Target, a bacterial UPF0033 domain-containing protein: MTTEVKIDKVLDVKGLVCPRPMVMTMNTLKTMEKGQVLHIMANDSSTKHSIPALCERSGYKLVEMKDESGSISFVIQK

Starting nanobody, numbered sequentially rather than by an antibody scheme: QVQLVESGGGSVQAGGSLRLSCAASGTTSSLFFMGWFRQAPGKEREGVAALAASSGSTYYADSVKGRFTVSLDNAKNTVYLQMNSLKPEDTALYYCAASSAKVVPPGDERSWDYWGQGTQVTVSA

Predicted structure:
Amino acid sequence: MTTEVKIDKVLDVKGLVCPRPMVMTMNTLKTMEKGQVLHIMANDSSTKHSIPALCERSGYKLVEMKDESGSISFVIQK
Amino acid sequence: QVQLVESGGGSVQAGGSLRLSCAASGTTSSLFFMGWFRQAPGKEREGVAALAASSGSTYYADSVKGRFTVSLDNAKNTVYLQMNSLKPEDTALYYCAASSAKVVPPGDERSWDYWGQGTQVTVSA
Repeated sequence: MTTEVKIDKVLDVKGLVCPRPMVMTMNTLKTMEKGQVLHIMANDSSTKHSIPALCERSGYKLVEMKDESGSISFVIQK
Repeated sequence: QVQLVESGGGSVQAGGSLRLSCAASGTTSSLFFMGWFRQAPGKEREGVAALAASSGSTYYADSVKGRFTVSLDNAKNTVYLQMNSLKPEDTALYYCAASSAKVVPPGDERSWDYWGQGTQVTVSA
């Protein structure tokens, strides 16, 4: 599946475990401008909690979260 | 170290098709992203298509969506660009690129570590 929204950065954190996927997500978003879109690929199950929580507390829009047999993807608009 | 070698360029009439290949060798297991860029005469190099090796996710420039398809053959360490419905404005030197970084901007060359020498694609009216 390809995303229909323009993706400004792509982050691959598959193979990494808590807290690295969340920390890398936070740091990547800090480099981005408001309104830009980040696509994240992960497989650590803790990301299903930590990344939505990051979005909520930081005011980022979680456009999409999908889990396909442990391959977890997120689309975030800063 | 990674080496990228493009092939499949050539001349074709508008509406035609070409398939570009990029054979990767060396420490290819370290690559997170592979993709294609192009540079027309007098223009800056622009991203055309990108592929995330771990997931198969693809990303395209708006100007080529629906006409170009990027794919990866893991067994051959080869990335392809299928170009259909070619237009004269697609004429350019096409480069294969790859990155060992965990984050890239798909349309911007600034995080891409490895580059091929380029293969010429010419589309005549």

The site centers on a target strand running from Lys9 to Asp12, with adjoining loops, helical Met24, and strand residues His39 and Met41. The nanobody's CDR3 pairs with this strand through backbone hydrogen bonds, while CDR1 and CDR2 pack alongside. All structures and outcomes here are computed predictions, with no binding measured. Each round modifies the template, the best design so far, and is compared with it.

## Round 1

P105D replaces a CDR3 proline that only grazes target Asp8 and Lys9. The variant outperforms the starting design in silico and becomes the template. Asp105 is just as peripheral, so the contacts do not explain the gain, although removing proline may relax the loop.

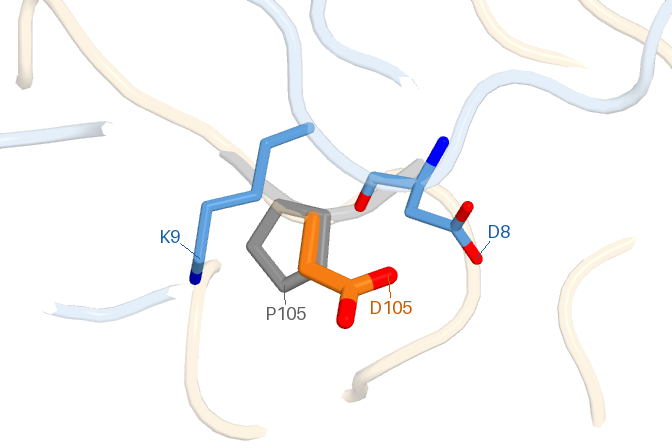
P105D near target Asp8 and Lys9, with the old side chain gray, the new one orange and target residues blue. These views use one predicted model apiece and draw its polar contacts as dashes; the text counts only contacts that most of the models share.

## Round 2

V104I and P106R alter CDR3, where Val104 forms a backbone hydrogen bond with target Val10 and Pro106 packs against the same residue. Together they are predicted to stabilize the complex, and both are carried forward.

Ile104 keeps the backbone bond and adds packing on Val10. Arg106, despite the like charge of target Lys6 nearby, hydrogen-bonds to the Ile7 backbone and pairs backbone to backbone with Asp8. Binder Asp105 now rests on Lys9, while binder Ser55 leaves Met41. Longer strand pairing and fuller packing probably help, but neither change can be credited alone.

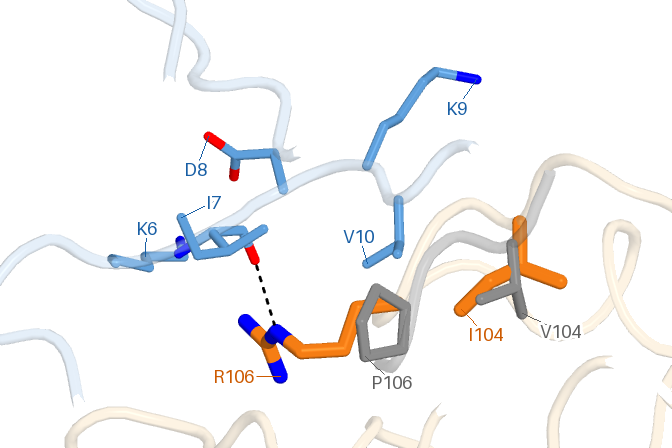
V104I and P106R beside target Lys6 through Val10.

## Round 3

F33I changes a CDR1 phenylalanine that packs on target Val10. It underperforms the template by a wide margin in silico. Ile33 makes no steady contact. Binder Phe32 and Ser55 pick up packing, but the hydrogen bond from binder Ser54 to Asp12 disappears, as does CDR3 packing on Leu16 and Val10. The ring appears to support the surrounding interface.

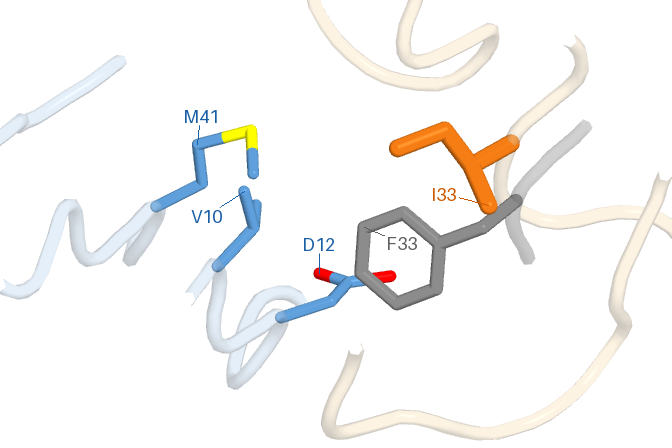
F33I with target Val10, Asp12 and Met41.

## Round 4

V103D places a carboxylate where a CDR3 valine packs on target Leu11. The change is predicted to destabilize the complex severely. Asp103 still lies against Leu11, so the likely cost is stripping water from a charge beside a nonpolar side chain.

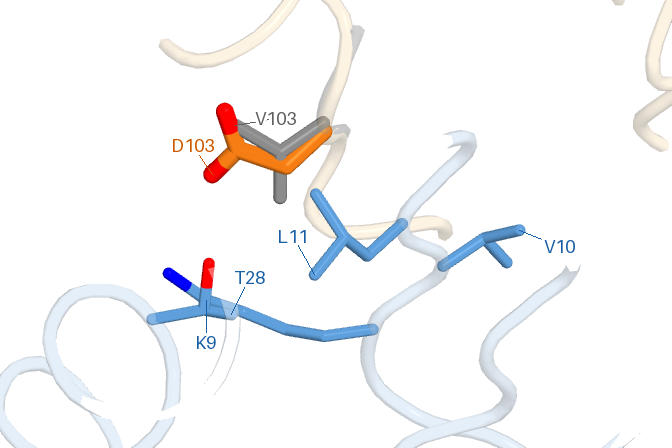
V103D with target Lys9, Val10, Leu11 and Thr28.

## Round 5

Y59F removes the hydroxyl from a CDR2 tyrosine that packs on target Ile7, Val10 and His39 and hydrogen-bonds to His39. In silico, the variant underperforms. Phe59 preserves the packing, and binder Ser54 gains contact with Lys14, but the bond to His39 is gone, which probably accounts for the decline.

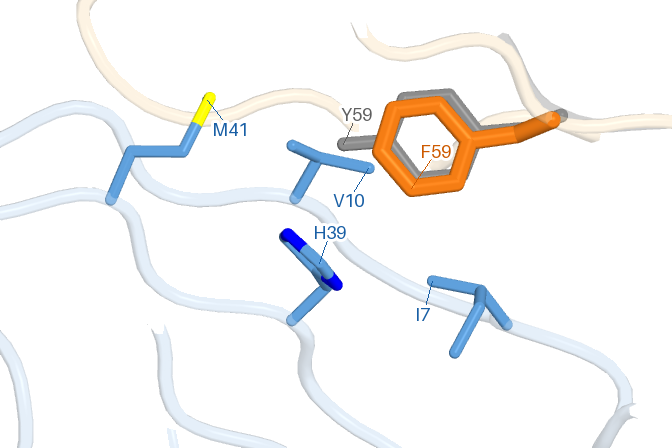
Y59F with target Ile7, Val10, His39 and Met41.

## Round 6

R106K exchanges the arginine that sits near target Lys6 and bonds to the backbone of Ile7 and Asp8. The model predicts a less stable complex. Lys106 retains those bonds, packs on Ile7 and no longer crowds Lys6, so the contacts offer no clear reason for the loss.

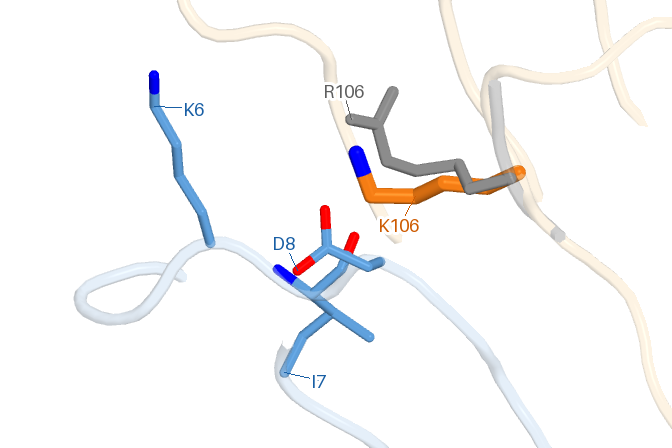
R106K with target Lys6, Ile7 and Asp8.

## Round 7

K102V acts on a CDR3 lysine that pairs with the backbone of target Asp12 and packs on Leu16 and Met24. This design underperforms the template in silico. Val102 keeps the backbone bond but loses the packing, presumably because it is too short to reach.

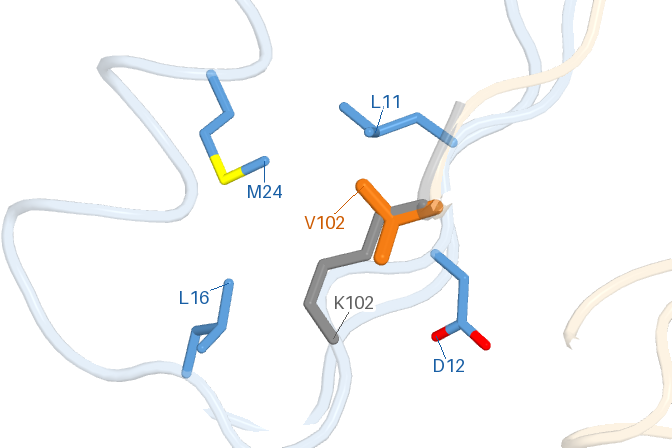
K102V with target Leu11, Asp12, Leu16 and Met24.

## Round 8

K102R changes the same lysine, with its backbone bond to target Asp12 and packing on Leu16 and Met24. Arginine is predicted to stabilize the complex and enters the template. It preserves these contacts and adds hydrogen bonds to the backbone of Asp12 and Lys14. Its long stem seems to cover the nonpolar patch while the guanidinium group reaches backbone carbonyls.

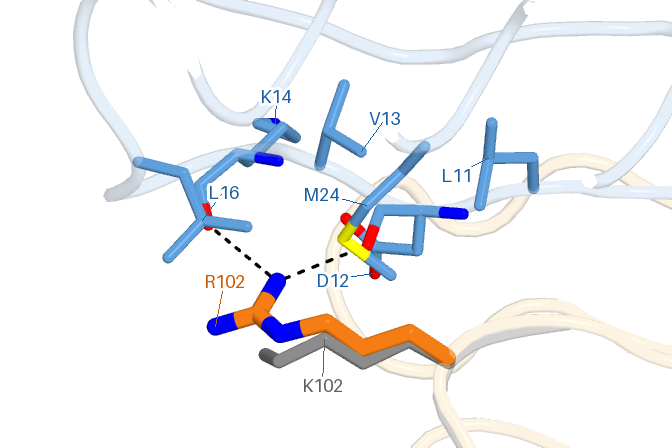
K102R with target Leu11 through Lys14, Leu16 and Met24.

## Round 9

S29D introduces a charge at a CDR1 serine with no steady target contact. Predicted stability is essentially unchanged, and the template stands. Asp29 also stays clear of the target, which likely explains the indifference. A new hydrogen bond from binder Lys65 to the target Thr3 backbone brings no evident benefit.

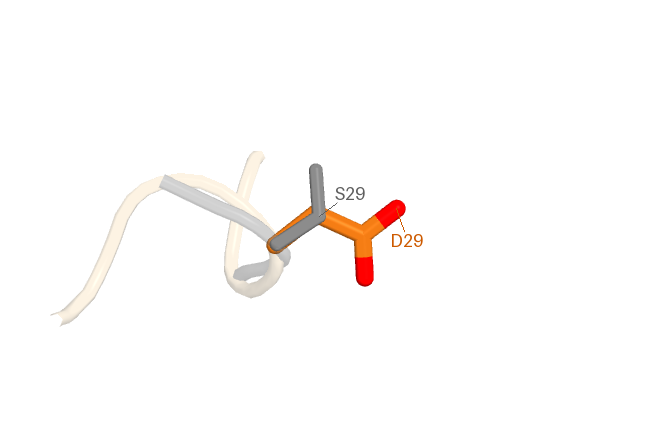
S29D, with no target residue close enough to be drawn.

## Round 10

F32R replaces a CDR1 phenylalanine lying against target Asp12. The variant performs on a par with the template in silico and is not retained. Arg32 forms a salt bridge with Asp12, but desolvation and the loss of ring packing may cancel its value.

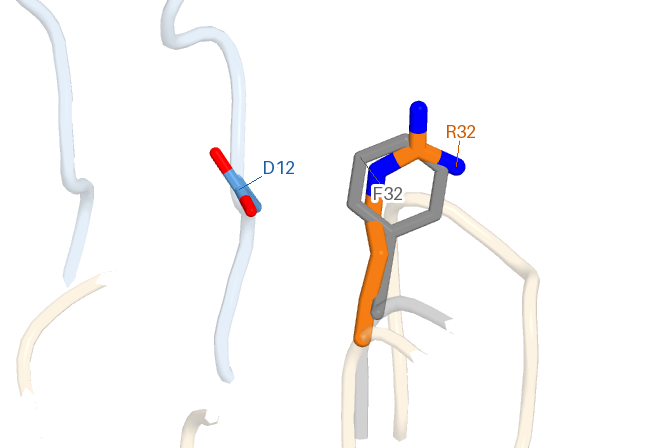
F32R beside target Asp12.

## Round 11

F33E and I104V change residues that both pack on target Val10, with Ile104 also bonding to its backbone. A large destabilization is predicted. Glu33 scarcely reaches Val10, and Val104 retains only the backbone bond. New packing by binder Ser55 on Met41 and Arg106 on Ile7 and Val10 does not compensate. Reduced nonpolar cover of Val10 is a plausible cause, though the changes are not separated.

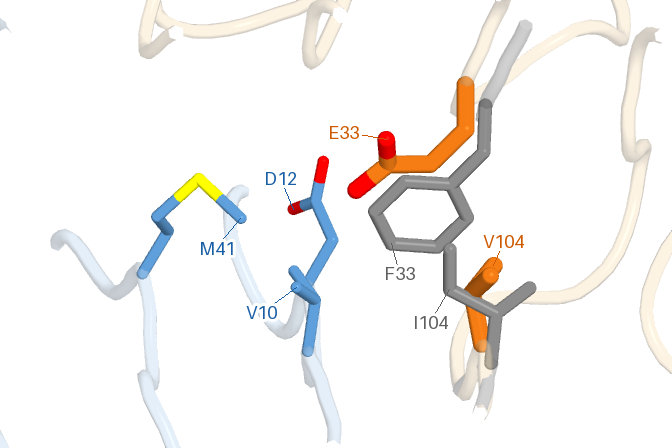
F33E and I104V with target Val10, Asp12 and Met41.

## Round 12

I104T alters only the isoleucine that packs on target Val10 and pairs with its backbone. It underperforms in silico. The smaller, polar Thr104 keeps the backbone bond without the packing, suggesting that nonpolar bulk matters here.

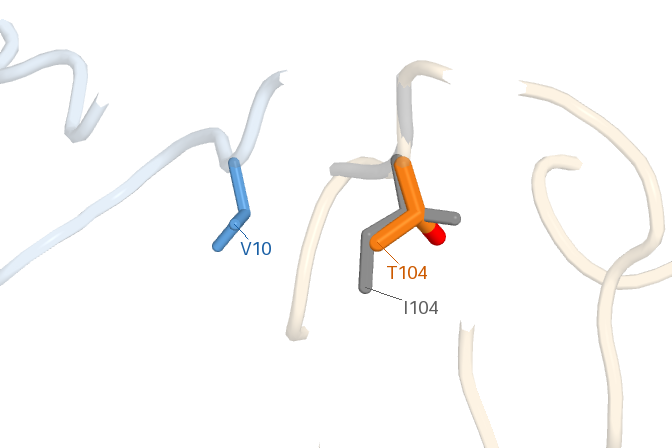
I104T beside target Val10.

## Round 13

S57T adds a methyl group to a CDR2 serine that barely brushes target His39 and Met41. The complex is predicted to be about as stable as before, so serine stays. Although binder Arg106 gains packing on Ile7 and Val10, Thr57 remains marginal, probably too distant to contribute.

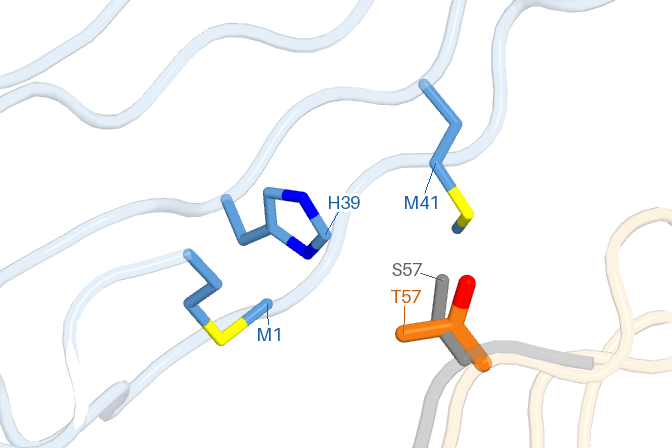
S57T with target Met1, His39 and Met41.

## Round 14

Y59L returns to the tyrosine that packs on target Ile7, Val10 and His39 and hydrogen-bonds to the histidine. The variant underperforms heavily in silico. Leu59 still touches Ile7 and Val10, and binder Ser55 meets Lys14, but all contact from position 59 to His39 is lost. The steeper drop than with phenylalanine suggests that the ring contributes as well as the hydroxyl.

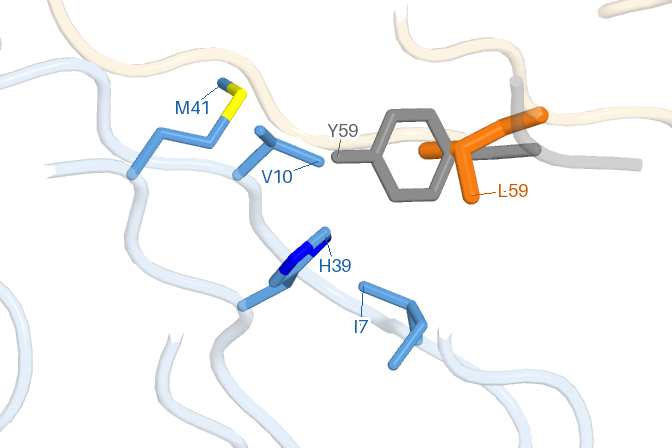
Y59L with target Ile7, Val10, His39 and Met41.

## Round 15

Y59N and D105I replace the tyrosine contacting target Ile7, Val10 and His39 and the aspartate packing on Lys9. The pair is predicted to destabilize the complex sharply. Asn59 only skims Ile7, while Ile105 still packs on Lys9. Losing the tyrosine could suffice, given the earlier rounds, but the share due to D105I is unknown.

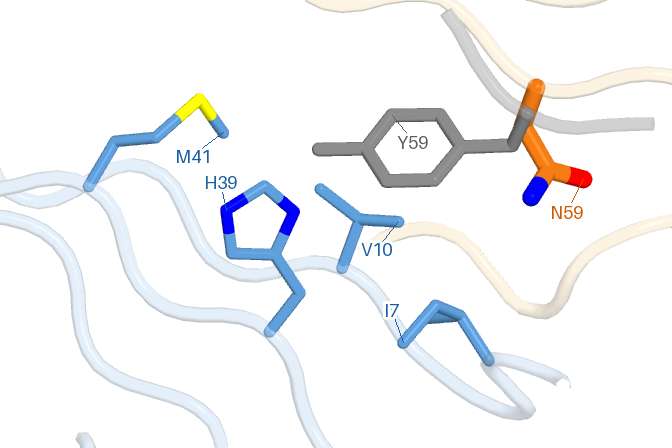
Y59N with target Ile7, Val10, His39 and Met41.

## Round 16

S54D and D105Y change the CDR2 serine that hydrogen-bonds to target Asp12 and the aspartate resting on Lys9. In silico, the combination greatly underperforms the template. Asp54 packs on Lys14 but loses the hydrogen bond and brings a like charge close to Asp12. Tyr105 packs on Lys9 and hydrogen-bonds to Gln36, and binder Val103 also meets Lys9. Repulsion at Asp12 is a plausible cause, although neither change is tested alone.

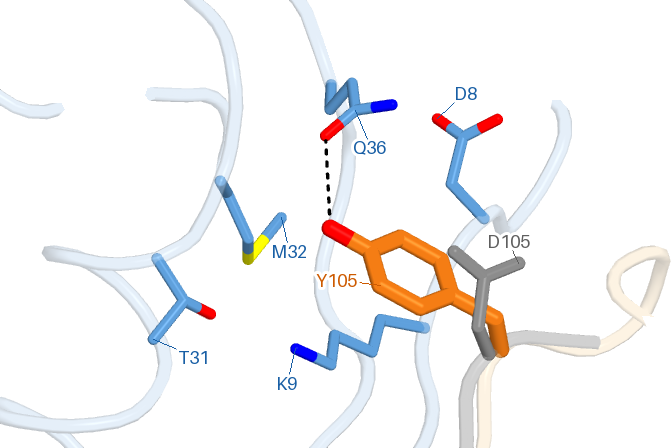
D105Y with target Asp8, Lys9, Thr31, Met32 and Gln36.

## Final design

The best design comes from round 8 and carries K102R, V104I, P105D and P106R, all in CDR3. It far outperforms the starting nanobody in silico, and its interface is predicted with confidence.

Final sequence: QVQLVESGGGSVQAGGSLRLSCAASGTTSSLFFMGWFRQAPGKEREGVAALAASSGSTYYADSVKGRFTVSLDNAKNTVYLQMNSLKPEDTALYYCAASSARVIDRGDERSWDYWGQGTQVTVSA

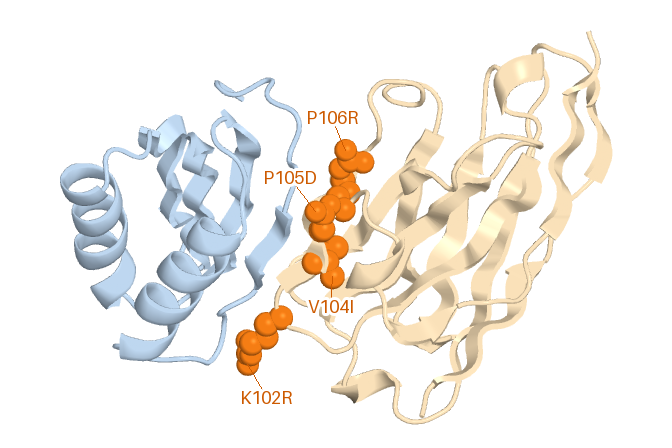
The final complex, with the target pale blue, the binder pale orange and side chains that differ from the start as orange spheres.

The predictions favor a CDR3 that pairs with the target backbone at Asp8, Val10 and Asp12. Along it, they favor arginine at binder position 102 to cover Leu16 and Met24 and bond to nearby backbone, valine at 103 against Leu11, and isoleucine at 104 against Val10. Aspartate is preferred to proline at 105, and arginine to lysine at 106, for reasons the contacts leave open.

Outside CDR3, the models favor keeping binder Phe33 on Val10 and Tyr59, whose ring and hydroxyl both engage His39. Binder positions 29, 32 and 57 tolerate the changes tried without gaining from them. The predictions argue against shortening side chain 102, losing the rings at 33 or 59, placing an acid against Leu11 or a small polar residue at 104, and, more tentatively, replacing Ser54 with an acid beside target Asp12.